# Shaping an antibody against UPF0235 protein EYM_04550

The target is UPF0235 protein EYM_04550 from Ignicoccus, or possibly one domain of it. The site lies mainly on its first strand and neighbouring strands and loops.

Target sequence: MEELVKVCVKPNSAKSEVVGWEGDCLVVRVDAPPERGKANKELIKLLKKYFKAKDIEIVKGATSKVKLIRVVK

Starting antibody Fv: VH: QVQLQQSGAEVKKPGESLKISCEASGYDFTDFYIGWVRQMPGKGLEWMGIIYLGNSDTRYSPPFQGQVTITADRSITTAYLEWSSLKASDTAMYYCARQNKRSYSRDYNPWGQGTLVTVSS VL: DIQMTQSPDSLAVSLGERATINCESSQTLLYSEFDIYFLAWYQQKPGQPPKLLISWADLRRSGVPDRFSGSGSGTSFTLTISSLQAEDVAVYYCQQTYSLPRTFGQGTRLEIK

All structures here are predicted, and every binding outcome is calculated from their interfaces rather than measured. Numbering is sequential along each chain. Antibody residues are marked heavy-chain or light-chain, and unmarked residues are the target's. Each step starts from the best design so far and is compared with it.

## CDR-H3 and CDR-L2 along the first strand

Q: In CDR-H3, heavy-chain N100 hydrogen-bonds to E3, while heavy-chain R102 rests on W21 and bonds to the G23 backbone. What do N100S and R102Y do together?

A: Computed binding holds steady, and neither swap is kept. Serine only grazes E3, and tyrosine retains just the W21 contact, suggesting the lost bonds matter little.

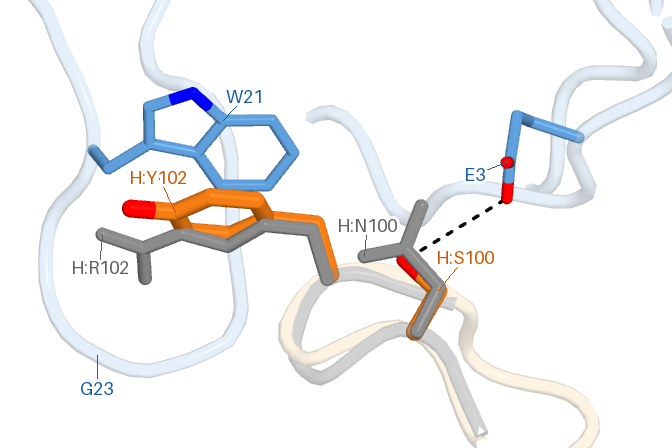
Heavy-chain N100S and R102Y near E3, W21 and G23, with old side chains gray, new ones orange and target residues blue. Each close-up shows one of several predicted models, with close polar atoms joined by dashes; the description keeps to bonds found in a majority of the models.

Q: Light-chain R61, in CDR-L2, lies against E2 and L4, forming a salt bridge and a backbone hydrogen bond with E2. How does R61Y fare?

A: Computed binding goes down. Tyrosine keeps the backbone bond and E2 packing, but losing the salt bridge and L4 contact probably costs it.

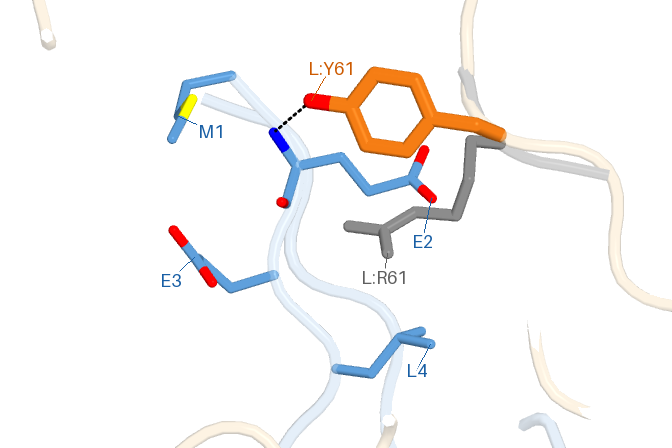
Light-chain R61Y beside E2 and L4.

Q: Heavy-chain Y104, in CDR-H3, pairs backbone to backbone with L4 and touches K6, D24 and L68. What follows from Y104F?

A: Computed binding goes up, making this the best design so far. Phenylalanine keeps those contacts and adds V5. This partly nonpolar patch may prefer a ring without a hydroxyl.

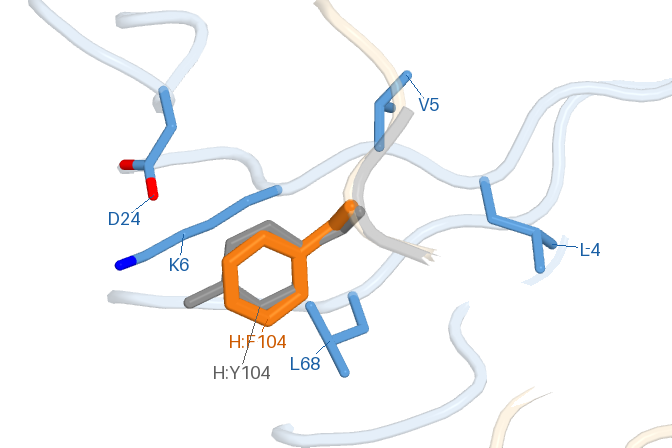
Heavy-chain Y104F among L4, V5, K6, D24 and L68.

Q: Light-chain R61 still engages E2 and L4. What happens with R61Q?

A: Computed binding drops sharply. Glutamine hydrogen-bonds to E2 but loses the salt bridge, backbone bond and packing, likely because it is shorter and uncharged.

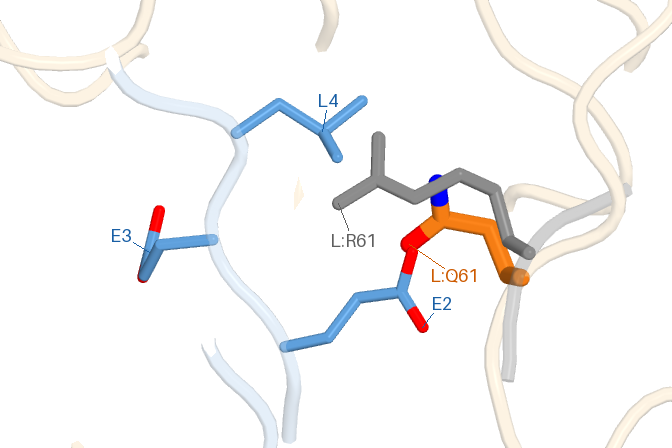
Light-chain R61Q near E2 and L4.

Q: Light-chain L59, in CDR-L2, sits against L4. What is the effect of L59R?

A: Down goes computed binding. Arginine touches L4 and V59, but its charge comes close to R70, which probably repels it.

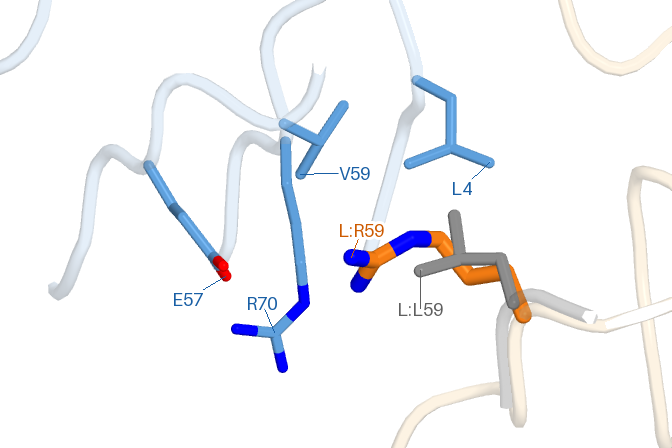
Light-chain L59R near L4, V59 and R70.

Q: Heavy-chain F104 covers V5, K6, D24 and L68, and light-chain I36, in CDR-L1, touches K60 and L68. How do F104N and I36L fare together?

A: The pair brings computed binding down. Asparagine keeps the L4 backbone pairing and hydrogen-bonds to D24, but leaves V5, and both new residues lose L68. Reduced nonpolar packing is plausible, though neither swap can be blamed alone.

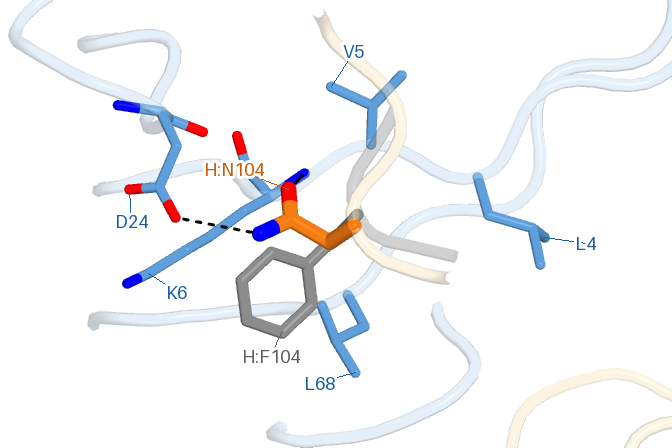
Heavy-chain F104N among L4, V5, K6, D24 and L68.

## Around E2, L4 and W21

Q: Light-chain S55, in the framework, only brushes L4. What does S55Y bring?

A: Computed binding falls. Tyrosine packs against E2 and L4 and hydrogen-bonds to E2, but light-chain R61 loses its salt bridge and backbone bond there. The ring seems to displace a more useful partner.

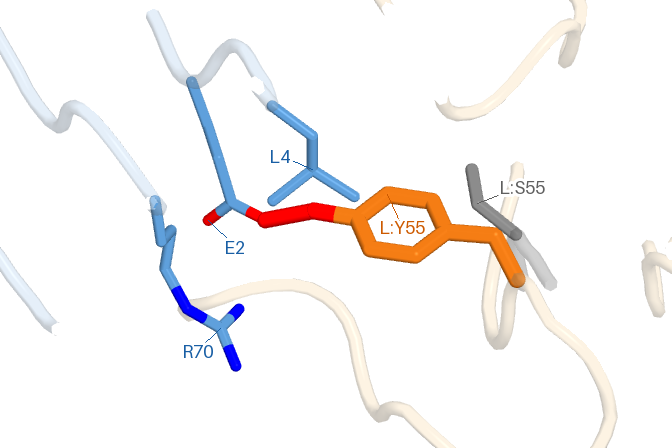
Light-chain S55Y near E2, L4 and R70.

Q: Heavy-chain S103 hydrogen-bonds to the L4 backbone, and light-chain R61 holds E2 and L4. What comes of combining S103K with R61Y?

A: Computed binding goes down steeply. Lysine trades the backbone bond for a salt bridge with D24, while tyrosine merely rests on E2. Both lose hydrogen bonds to the first strand, so both may contribute.

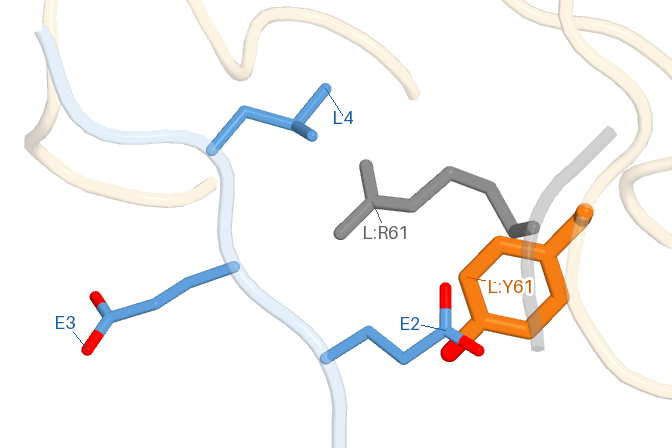
Light-chain R61Y next to E2, E3 and L4.

Q: Heavy-chain R102 leans on W21. What does R102Y do alone?

A: Computed binding barely moves, so arginine stays. Tyrosine also leans on W21, which apparently accepts either flat group.

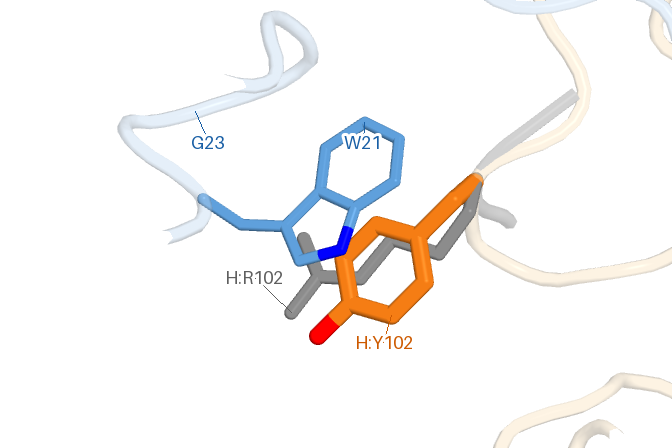
Heavy-chain R102Y beside W21 and G23.

Q: Light-chain L59 contacts L4. How does L59S turn out?

A: Computed binding takes a large fall. Serine has no lasting target contact, and is probably too small and polar to cover L4.

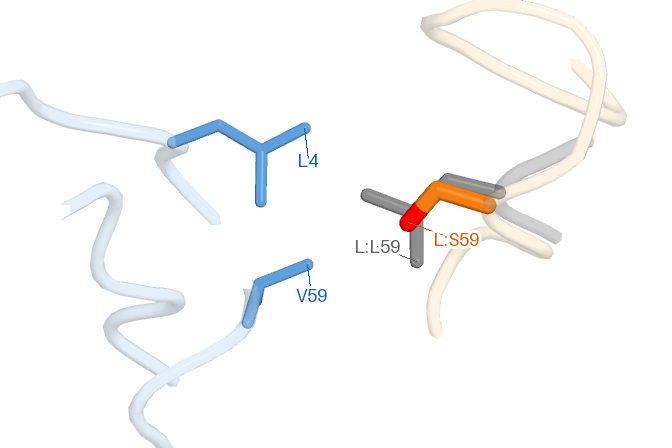
Light-chain L59S near L4 and V59.

Q: Heavy-chain R102 touches W21, and light-chain R61 binds E2 and touches L4. What happens with R102K and R61K together?

A: Computed binding goes far down. The W21 contact and E2 salt bridge survive, but the light-chain lysine loses L4 and the E2 backbone bond. Charge alone may be insufficient there, although the paired swaps leave the cause uncertain.

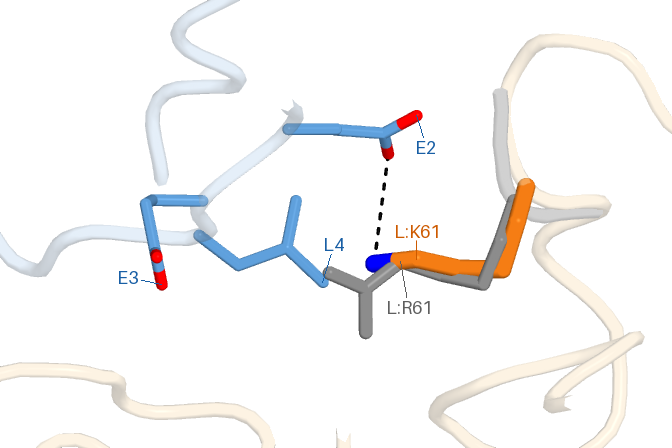
Light-chain R61K near E2, E3 and L4.

## From E3 across to L68

Q: Heavy-chain N100 hydrogen-bonds to E3. What does N100D change?

A: Computed binding declines. Aspartate puts a negative charge beside E3, likely replacing attraction with repulsion.

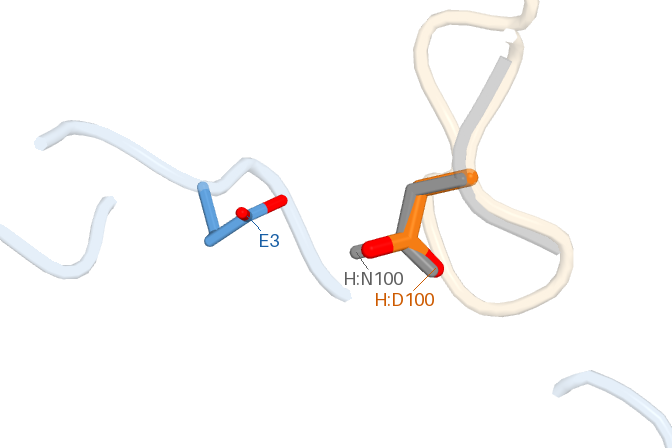
Heavy-chain N100D beside E3.

Q: Light-chain F34, in CDR-L1, lies over K6, V66, K67 and L68. How does F34M fare?

A: Computed binding goes up, and this becomes the best design so far. Methionine exchanges K6 for K60 and keeps the rest. Its flexible nonpolar chain may follow this surface better than a rigid ring.

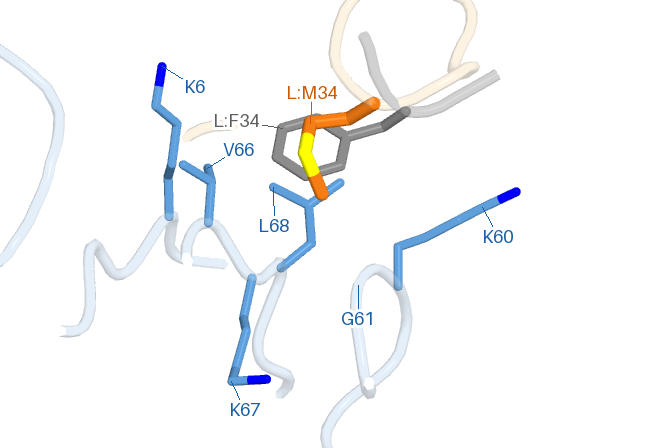
Light-chain F34M among K6, K60, V66, K67 and L68.

Q: Heavy-chain F104 pairs with the L4 backbone and touches V5, K6, D24 and L68. What does the reversal F104Y do now?

A: It sends computed binding down. Tyrosine makes the same contacts, but light-chain Y31 loses a hydrogen bond to K6, and light-chain M34 leaves K60 and K67. The hydroxyl may unsettle its neighbours.

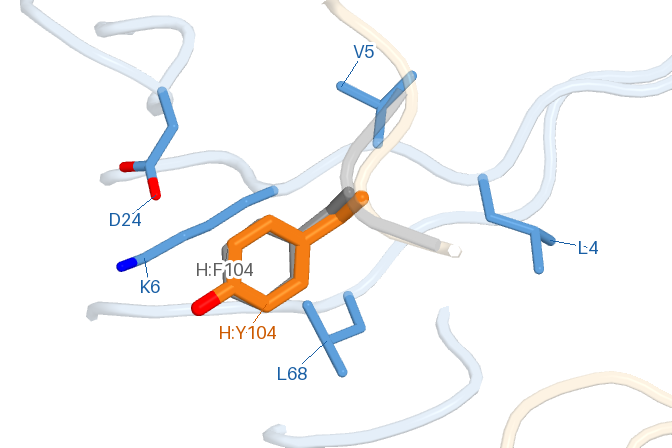
Heavy-chain F104Y among L4, V5, K6, D24 and L68.

## The W21 side and the rim

Q: Heavy-chain R102 rests on W21, while light-chain Y98, in CDR-L3, has no stable target contact. What do R102Y and Y98V yield?

A: Computed binding is essentially unchanged, and neither is kept. Tyrosine takes over at W21, and valine stays off the target, which probably explains the tie.

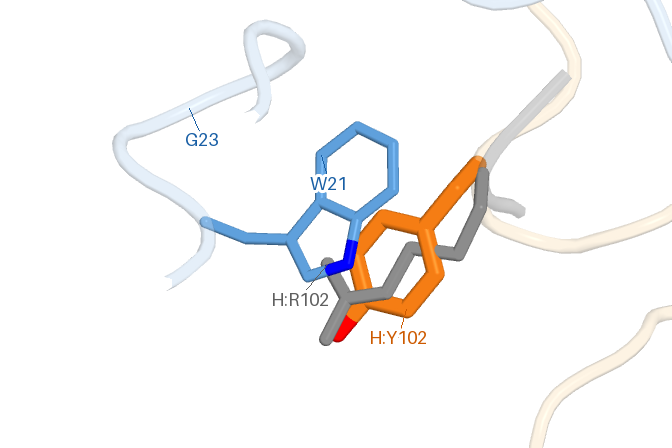
Heavy-chain R102Y near W21 and G23.

Q: Heavy-chain G54, in CDR-H2, makes no consistent target contact, and heavy-chain R102 meets W21. What about G54E with R102Y?

A: Computed binding stays level, so both are set aside. Glutamate also makes no lasting contact, and the W21 packing persists, leaving the main interface much as before.

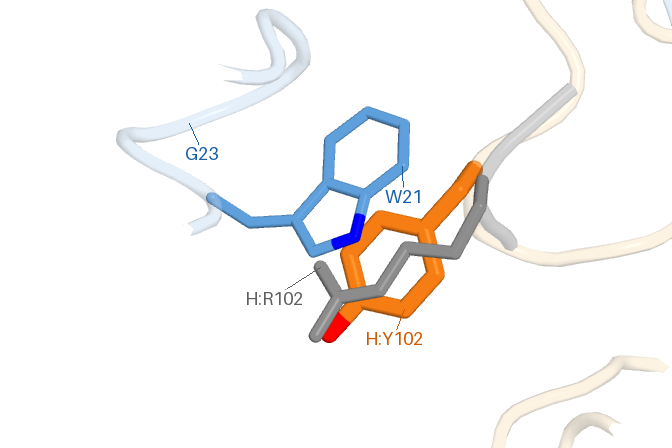
Heavy-chain R102Y with W21 and G23.

Q: Heavy-chain R102 still touches W21. How does R102Y alone fare with light-chain M34 present?

A: Computed binding shows no real shift, and arginine remains. Tyrosine holds W21. Heavy-chain D28 gains a salt bridge with K73, perhaps offsetting hydrogen bonds lost from heavy-chain N100 and S103.

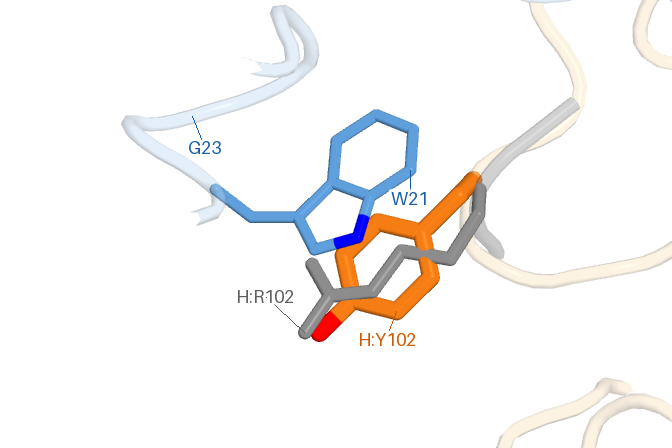
Heavy-chain R102Y by W21 and G23.

Q: Heavy-chain N100 touches and hydrogen-bonds to E3. Light-chain S62, in CDR-L2, touches E2 and bonds to it through its own backbone. What do N100G and S62I do?

A: Computed binding goes up, and both swaps are kept. Glycine scarcely reaches E3, while isoleucine retains the E2 contacts and adds R70 and V72. That wider packing could explain the gain, but neither swap is tested alone.

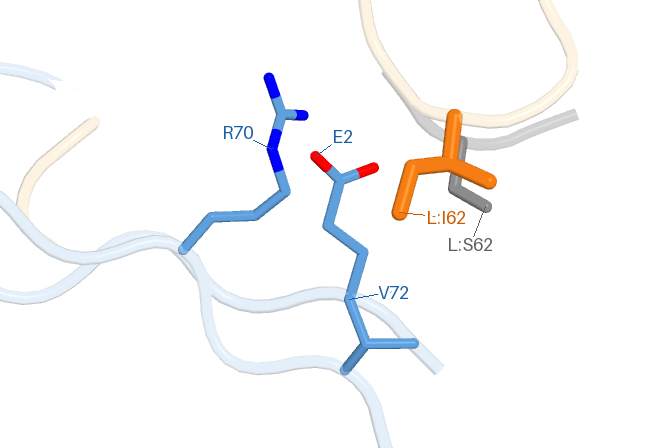
Light-chain S62I near E2, R70 and V72.

## What the target wants

The best design overall carries heavy-chain Y104F and N100G with light-chain F34M and S62I. Its computed binding is far above the starting design's, and its interface is predicted with confidence.

Final sequence: VH: QVQLQQSGAEVKKPGESLKISCEASGYDFTDFYIGWVRQMPGKGLEWMGIIYLGNSDTRYSPPFQGQVTITADRSITTAYLEWSSLKASDTAMYYCARQGKRSFSRDYNPWGQGTLVTVSS VL: DIQMTQSPDSLAVSLGERATINCESSQTLLYSEMDIYFLAWYQQKPGQPPKLLISWADLRRIGVPDRFSGSGSGTSFTLTISSLQAEDVAVYYCQQTYSLPRTFGQGTRLEIK

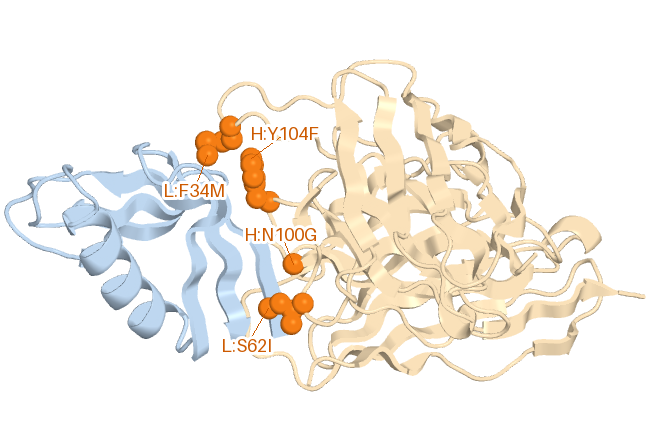
The final complex, with the target pale blue, the antibody pale orange and side chains that differ from the start as orange spheres.

The predictions favor nonpolar cover over L4 and L68, flanked by arginines facing the acidic start of the first strand. Heavy-chain 104 does best as phenylalanine, its backbone paired with L4. Light-chain 59 suits leucine and light-chain 34 methionine, with light-chain I36 and W56 also covering L68. Light-chain 61 favors arginine, which combines a salt bridge, a backbone bond and packing, while heavy-chain R98 pairs with E3. Isoleucine at light-chain 62 extends the packing to V72, though its benefit is seen only alongside glycine at heavy-chain 100. Heavy-chain 102 accepts arginine or tyrosine against W21.

The predictions disfavor negative charge beside E3, positive charge at light-chain 59 near R70, a small polar residue at that same position, and a bulky ring at light-chain 55 that competes with light-chain R61 for E2.